Designing a minibinder for a DUF5063 domain-containing protein

How can a small protein cover hydrophobic side chains while accommodating the polar and charged groups among them? That is the problem posed by this largely helical site on the DUF5063 domain-containing protein from a Bacteroidales bacterium.

Target sequence: MDTEIIVDSQNTKDLLLVSNQYCTFIEKIHLFEQSDALDYLLKIIPLLYIKGTLIPRFEVDDDAAYERFVTEESYEIIYLQIKDKFEKINYFEAYDMLNLQNLTFDLAELITDIYQDIKDFILLYQKNTFSAQENALLACRRNFYERWGKHITFLMPYLHQILYPNQIGMAQDLFD

Starting binder: MALEKIKEAKEKLKSVKSSEEAWEIMEELMAIVLNDDPDDEEFKLVFKLFSEFLDFLMSDDGFLFSRR

Folding the sequences together gives this model.
């Protein structure tokens, strides 16, 4: 598939919109009550995942335009805001079927890792050169398979269990 | 002013009947967030509309996801 068509496609435009909806929400998560943040994340994260699956395979001519934007300092600021928002529900255990053991997950770390990968994608794409845009999309696709997509798969069962712990009295019981 | 644009987008959402129209309105709202420096209450209002957009995609009118 022609890379010029891919980076200007409607799928890419939709991915950028959903990416911005995620990242701008995360940047100002302090404005929202915990229950409202959980409800929003339960809806936007699956949509972001779907958009990740739609990124086609392609190659770039020149990877020299690739660069990172979210610094360790910026990451820490976002991480601490998320951790503060979730407080006692920040750490959870889940069984890893591949390694047959429980792992402890940090909700703020999962969310902030996704933010880092997606924010780097947005900012590189916004440099508005074809080379930057194709490298942004290629990196977003690679990182979907290697990081932020996988992080979503650990995150979603937990978000579901928090908001729907029982089919009867679901979200109301959580936020009482 | 950001609030006036947000109110206009909210009015458009009342008559939307397709996901395509809803996506266009979400792009308008995101442009406000990115370009118009909304205050905290305006920001919260936009994200309430984003949440309603997600509900619309799952509604009977969105037809991908029915509610019971």
């Amino acid at each position: 598939m022609d890379t010029e068509i891919i980076v200007d496609s409607q799928n890419t435009k939709d991915l950028l919109l959903v990416s911005n909806q995620y990242c701008t929400f995360i940047e100002k998560i302090h404005l929202f009550e915990q229950s409202d943040a959980l409800d929003y994340l339960l809806k936007i994260i699956p949509l972001l995942y779907i958009k990740g699956t739609l990124i086609p395979r392609f190659e770039v001519d020149d990877d020299a335009a690739y660069e990172r934007f979210v610094t360790e300092e910026s990451y820490e600021i976002i991480y601490l805001q998320i951790k503060d928002k979730f407080e006692k529900i920040n750490y959870f255990e889940a069984y890893d079927m591949l390694n047959l053991q429980n792992l402890t997950f940090d909700l703020a770390e999962l969310i902030t890792d996704i933010y880092q990968d997606i924010k780097d994608f947005i900012l590189l794409y916004q440099k508005n050169t074809f080379s930057a845009q194709e490298n942004a999309l290629l990196a977003c696709r690679r990182n979907f398979y290697e990081r932020w997509g996988k992080h979503i798969t650990f995150l979603m069962p937990y978000l579901h269990q928090i908001l729907y712990p029982n089919q009867i009295g679901m979200a109301q019981d959580l936020f009482d | 002013m950001a609030l006036e644009k947000i109110k206009e987008a909210k009015e458009k959402l009342k008559s939307v009947k397709s996901s395509e129209e809803a996506w266009e309105i979400m792009e308008e709202l995101m442009a406000i967030v990115l370009n118009d420096d909304p205050d905290d209450e305006e920001f919260k209002l936009v994200f309430k509309l984003f949440s309603e957009f997600l509900d619309f995609l799952m509604s009977d009118d969105g037809f991908l996801f029915s509610r019971r």

All structures here are predicted, and every binding outcome is computed from their interfaces rather than measured. Each mutant is built from and compared with the reference, the best design so far.

What happens with M30Q and L34Q, both in the binder's second helix?

Prediction: The pair is computed to be unfavorable. Met30 lies against target Leu17, Asn20 and Gln21, whereas glutamine loses Gln21. Position 34 stays at the fringe of the interface. Reduced hydrophobicity may be the cost, but either replacement could be responsible.

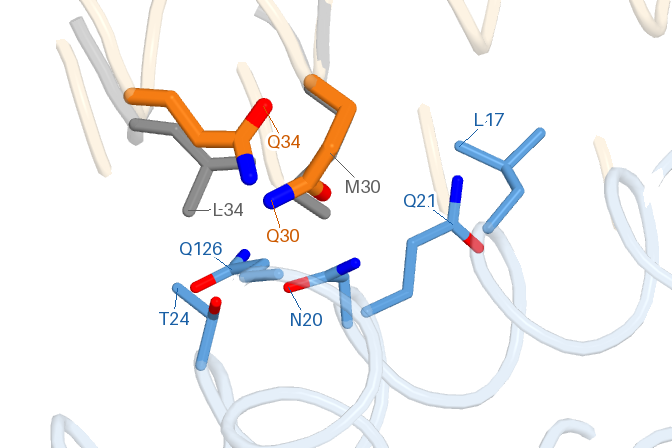
M30Q and L34Q, with old side chains gray, new ones orange, and target Leu17, Asn20, Gln21, Thr24 and Gln126 blue. Here and below, any dashes link polar atoms that lie close in one sampled model; the text counts only contacts that most of the models share.

How do F43W and D55S fare in the third helix?

Prediction: This mutant is predicted to bind far worse. The bulkier tryptophan reaches target Thr24 but gives up Leu31 and Phe32. Serine reduces Asp55's salt bridge with target Lys43 to a hydrogen bond. Both losses plausibly contribute.

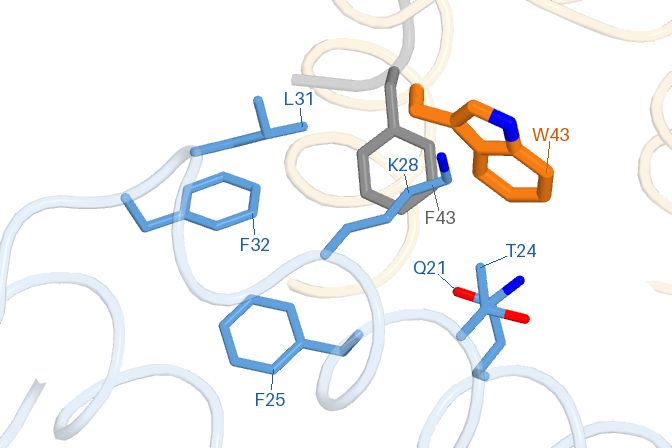
F43W with target Thr24, Lys28, Leu31 and Phe32.

What if F47Y and F50Y add hydroxyls to rings in that helix?

Prediction: The mutant comes out behind. Tyr47 retains Phe47's aromatic partners, target Phe25, Phe32 and Tyr40, and hydrogen-bonds to target Thr24 and the backbone of Gln21 and Phe25. Tyr50 adds contact with target Tyr40. The new bonds may not repay the cost of taking hydroxyls out of water.

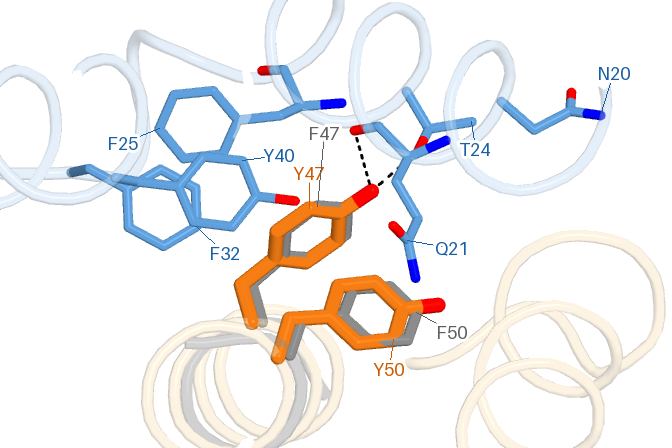
F47Y and F50Y with target Gln21, Thr24, Phe25, Phe32 and Tyr40.

What follows from F43I and L54I, toward opposite ends of the third helix?

Prediction: Together they are predicted to be neutral, so the reference stays. Ile43 loses target Phe32 and Ile54 loses target Tyr40. Binder Phe50 and Ser51 now meet that tyrosine, perhaps compensating.

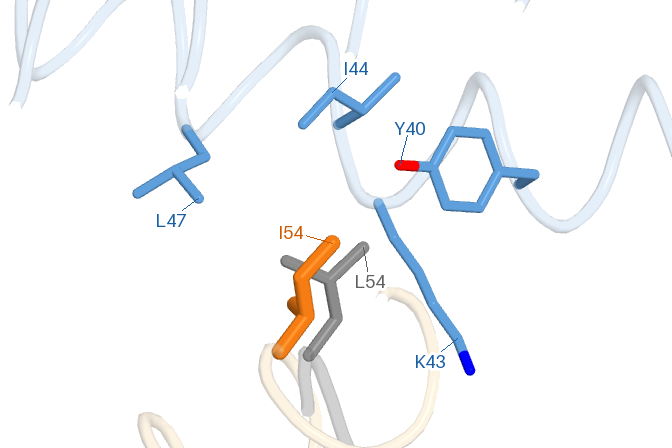
L54I with target Tyr40, Lys43, Ile44 and Leu47.

And L54I alone?

Prediction: It comes out about level. Isoleucine keeps target Lys43 and Ile44 while trading Tyr40 for Leu47, suggesting that this patch accepts either branched hydrophobic shape.

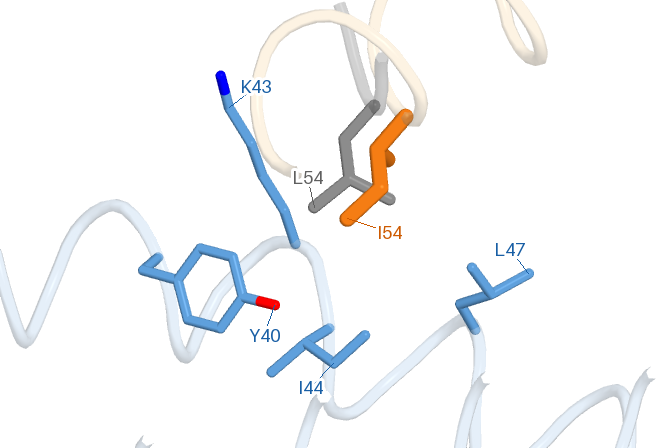
L54I beside target Tyr40, Lys43, Ile44 and Leu47.

How does V33I in the second helix combine with F50L in the third?

Prediction: Computed binding is essentially unchanged. Isoleucine preserves valine's contact with target Thr24, and leucine preserves phenylalanine's with target Gln21. Binder position 50 apparently does not require a ring.

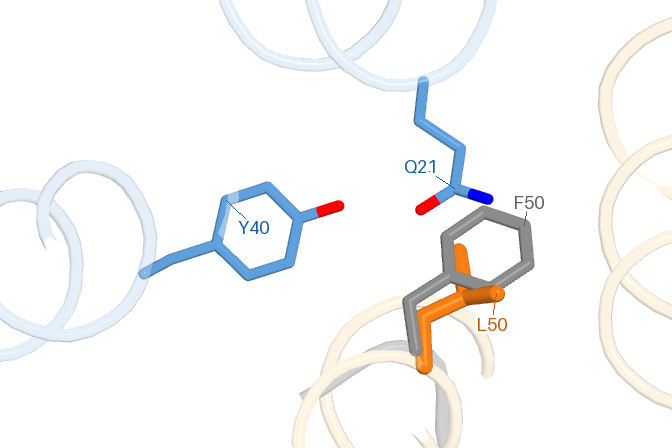
F50L with target Gln21 and Tyr40.

What if E27Q, in the second helix, accompanies L54I?

Prediction: The combination is predicted to be neutral. Glutamine removes a negative charge near target Asp14 and still touches Leu17, while Ile54 again trades target Tyr40 for Leu47. Since L54I alone is neutral, relieving the apparent repulsion seems to gain little.

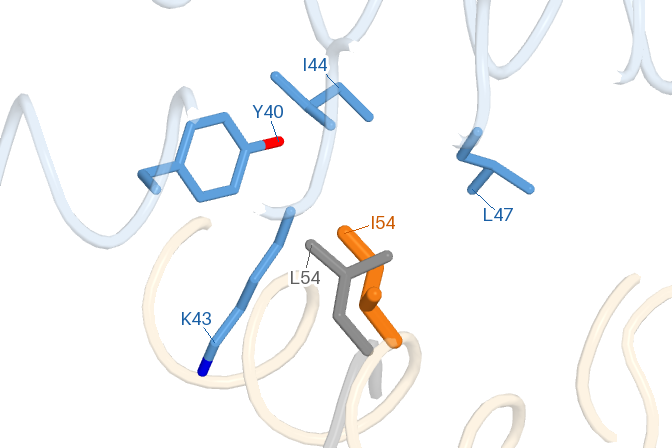
L54I among target Tyr40, Lys43, Ile44 and Leu47.

What does F53S do in the third helix?

Prediction: It is predicted to be beneficial, and this mutant becomes the reference. Neither phenylalanine nor serine contacts the target consistently. Elsewhere, binder Phe50 gains target Tyr40, and binder Ser51 hydrogen-bonds to target Lys43. The effect may be indirect, but both contacts also appear in neutral mutants and do not fully explain it.

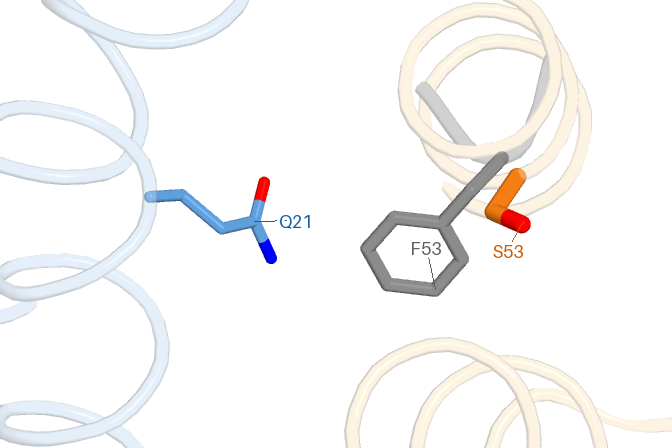
F53S with target Gln21.

With Ser53 carried forward, how do M30N and F50Y fare on neighboring helices?

Prediction: They are computed to be unfavorable. The shorter asparagine keeps target Leu17 but loses Asn20 and Gln21, and Tyr50 loses target Tyr40. Both replacements add polarity and shed contact, and their effects cannot be separated.

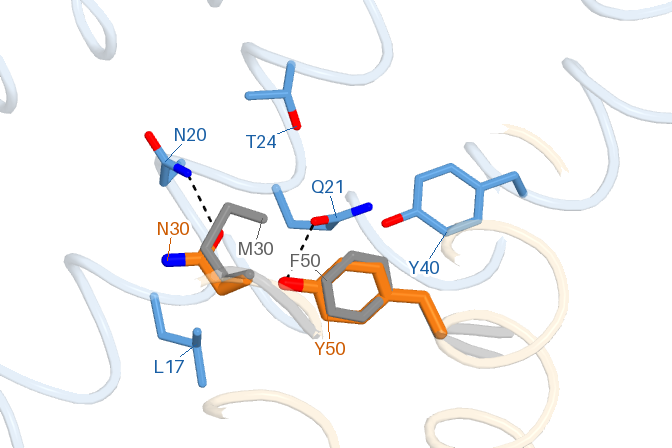
M30N and F50Y with target Leu17, Asn20, Gln21 and Tyr40.

What is the effect of L54A in the third helix?

Prediction: The mutant is predicted to bind worse. Leucine spans target Tyr40, Lys43 and Ile44, but alanine only grazes Lys43. Unlike isoleucine, it is probably too small to fill this space.

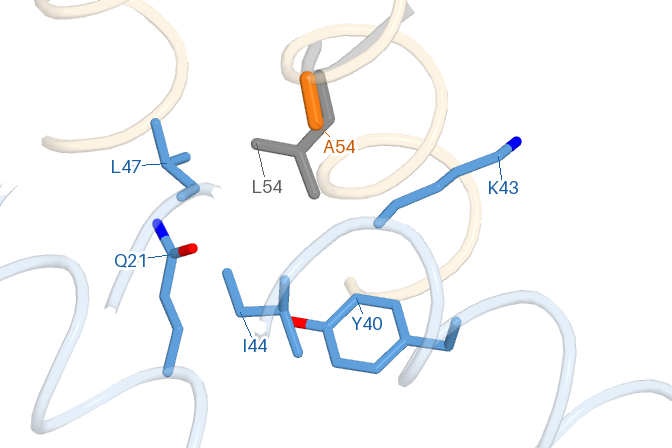
L54A with target Tyr40, Lys43 and Ile44.

What about L34I in the second helix with D55N in the third?

Prediction: This pair comes out behind. Isoleucine loses Leu34's faint contact with target Asn20 and Thr24. Asparagine resembles aspartate in shape but is uncharged, so the salt bridge to target Lys43 becomes a hydrogen bond. Either change could matter.

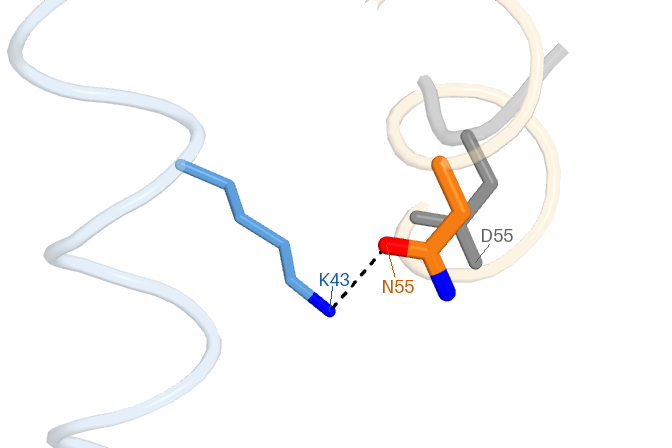
D55N with target Lys43.

How does the loop replacement P38I fare alongside L54N?

Prediction: The combination is predicted to be strongly deleterious. Ile38 loses proline's glancing contact with target Lys28. Asn54 only skims the target's Tyr40 and Ile44 patch, and binder Ser51 loses its hydrogen bond to target Lys43. A polar amide on this hydrophobic surface is a likely cause, though P38I may contribute.

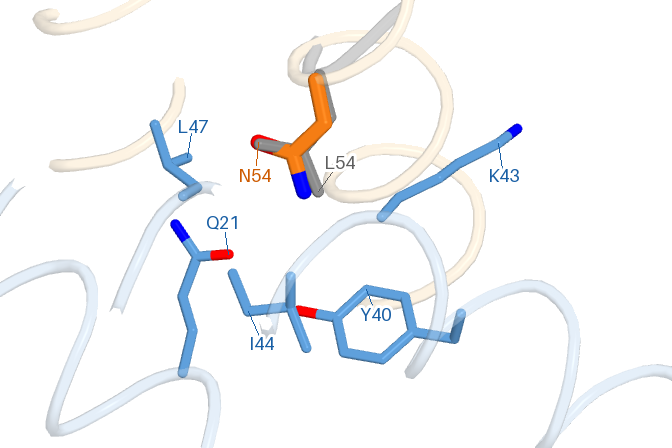
L54N with target Gln21, Tyr40, Lys43, Ile44 and Leu47.

What happens with the adjacent third-helix replacements F43W and K44V?

Prediction: Modelled binding is worse. Tryptophan again loses target Phe32, while valine keeps Phe32 but lacks lysine's reach to target Leu31. The original phenyl ring and lysine's long hydrocarbon stem may fit this patch more closely.

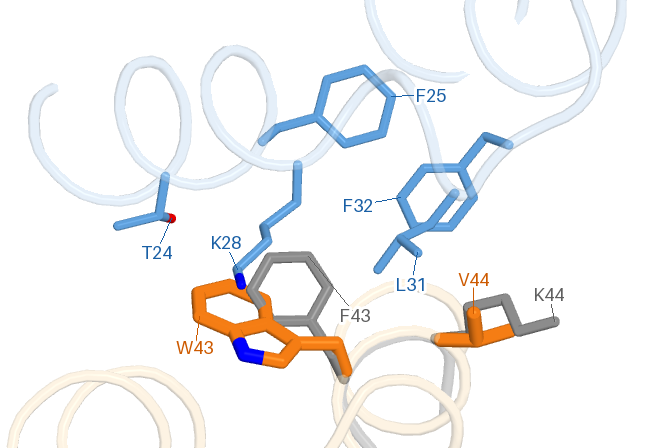
F43W and K44V with target Thr24, Lys28, Leu31 and Phe32.

How does E27V affect the second helix's interface?

Prediction: It is computed to be unfavorable. Valine removes the like charge near target Asp14 and retains Leu17, so the contacts do not explain the result. Because glutamine is tolerated, valine's shorter reach, lack of polarity or lower helix propensity may matter.

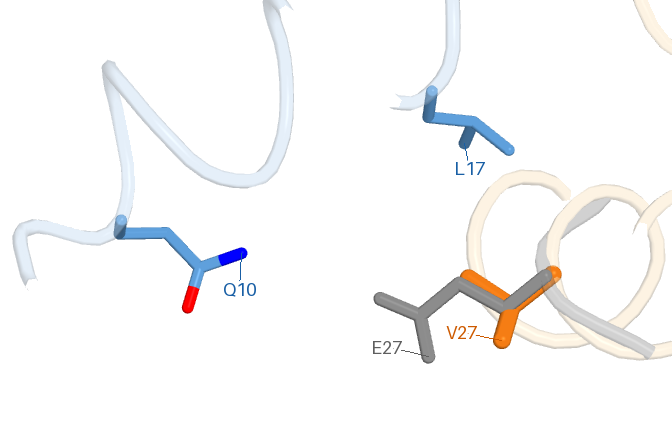
E27V with target Gln10 and Leu17.

What does L34I do by itself?

Prediction: It is predicted to be deleterious. Leucine's light contact with target Asn20 and Thr24 disappears, and branching nearer the backbone may suit this helical position poorly. The earlier result for L34I with D55N therefore cannot be assigned to the lost salt bridge.

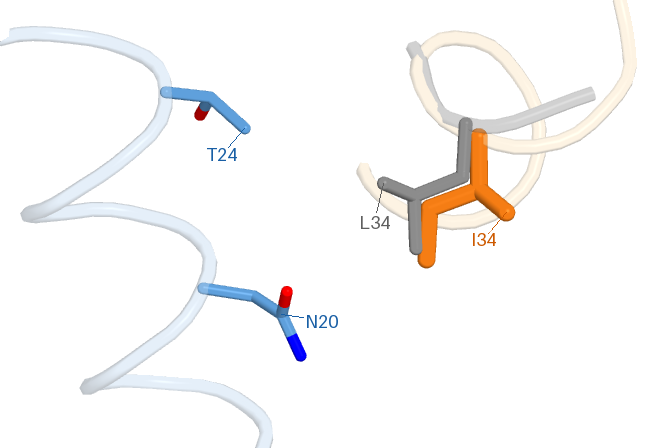
L34I with target Asn20 and Thr24.

What results from F50L and M58Y in the third helix?

Prediction: This mutant comes out ahead and becomes the reference. Met58 only brushes target Lys43, whereas tyrosine rests against it and hydrogen-bonds to its backbone. Leu50 keeps target Gln21 but loses Tyr40, and binder Leu34 settles against target Asn20. Tyr58 is a plausible source of the gain, although no mutant isolates it.

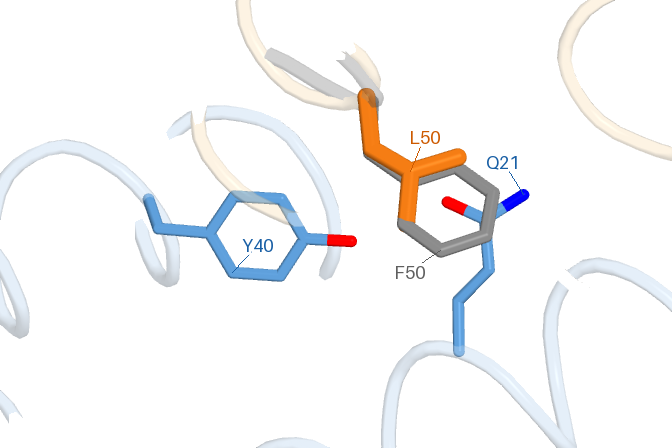
F50L beside target Gln21 and Tyr40.

What is the effect of W23A in the second helix?

Prediction: The mutant is predicted to bind worse. Tryptophan's broad ring system covers target Asp14, Leu17, Val18, Leu47 and Lys51, while alanine scarcely reaches Leu17. Losing that buried surface probably explains the decline.

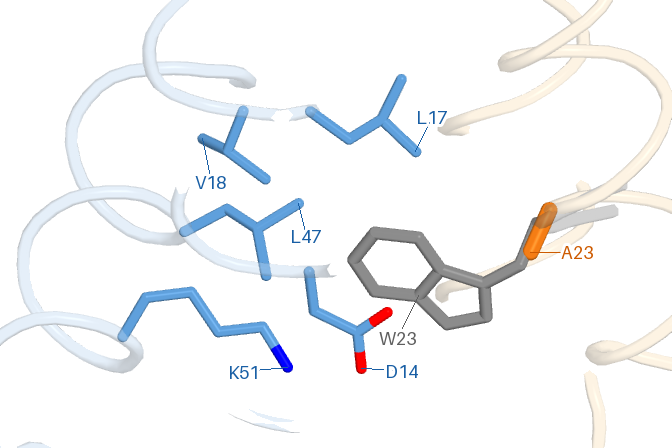
W23A with target Asp14, Leu17, Val18, Leu47 and Lys51.

The best design overall carries F50L, F53S and M58Y, has a confidently modelled interface, and is predicted to bind better than the start: MALEKIKEAKEKLKSVKSSEEAWEIMEELMAIVLNDDPDDEEFKLVFKLLSESLDFLYSDDGFLFSRR

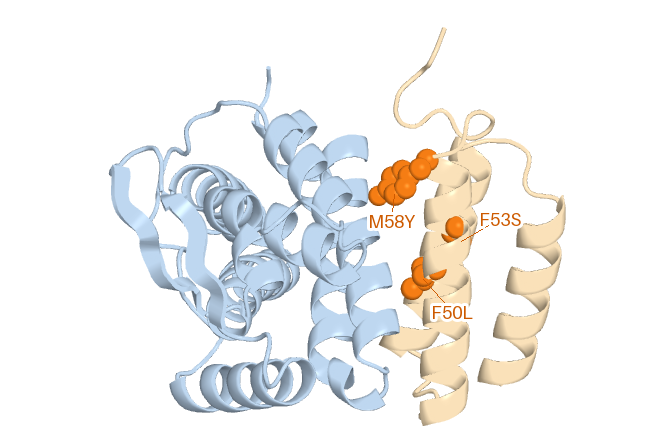
The final complex, with the target pale blue, the binder pale orange and side chains that differ from the start as orange spheres.

For this target, the predictions favor a hydrophobic face spread across two binder helices. It offers a large aromatic at position 23 for the patch around target Leu17 and Val18, phenylalanine at 47 for the target's aromatic cluster, and leucine or isoleucine at 54 beside target Ile44. Binder Leu34 is preferred to isoleucine, and position 27 accepts glutamate or glutamine. Serine is favored over phenylalanine at 53, as is the pairing of Leu50 with Tyr58.

The predictions disfavor alanine at binder position 23 or 54 and valine at 27. Paired replacements also argue, less firmly, for keeping Met30 and the Asp55 salt bridge, and for avoiding tryptophan at 43, tyrosine at 47 or 50, and polar amides at 30 or 54.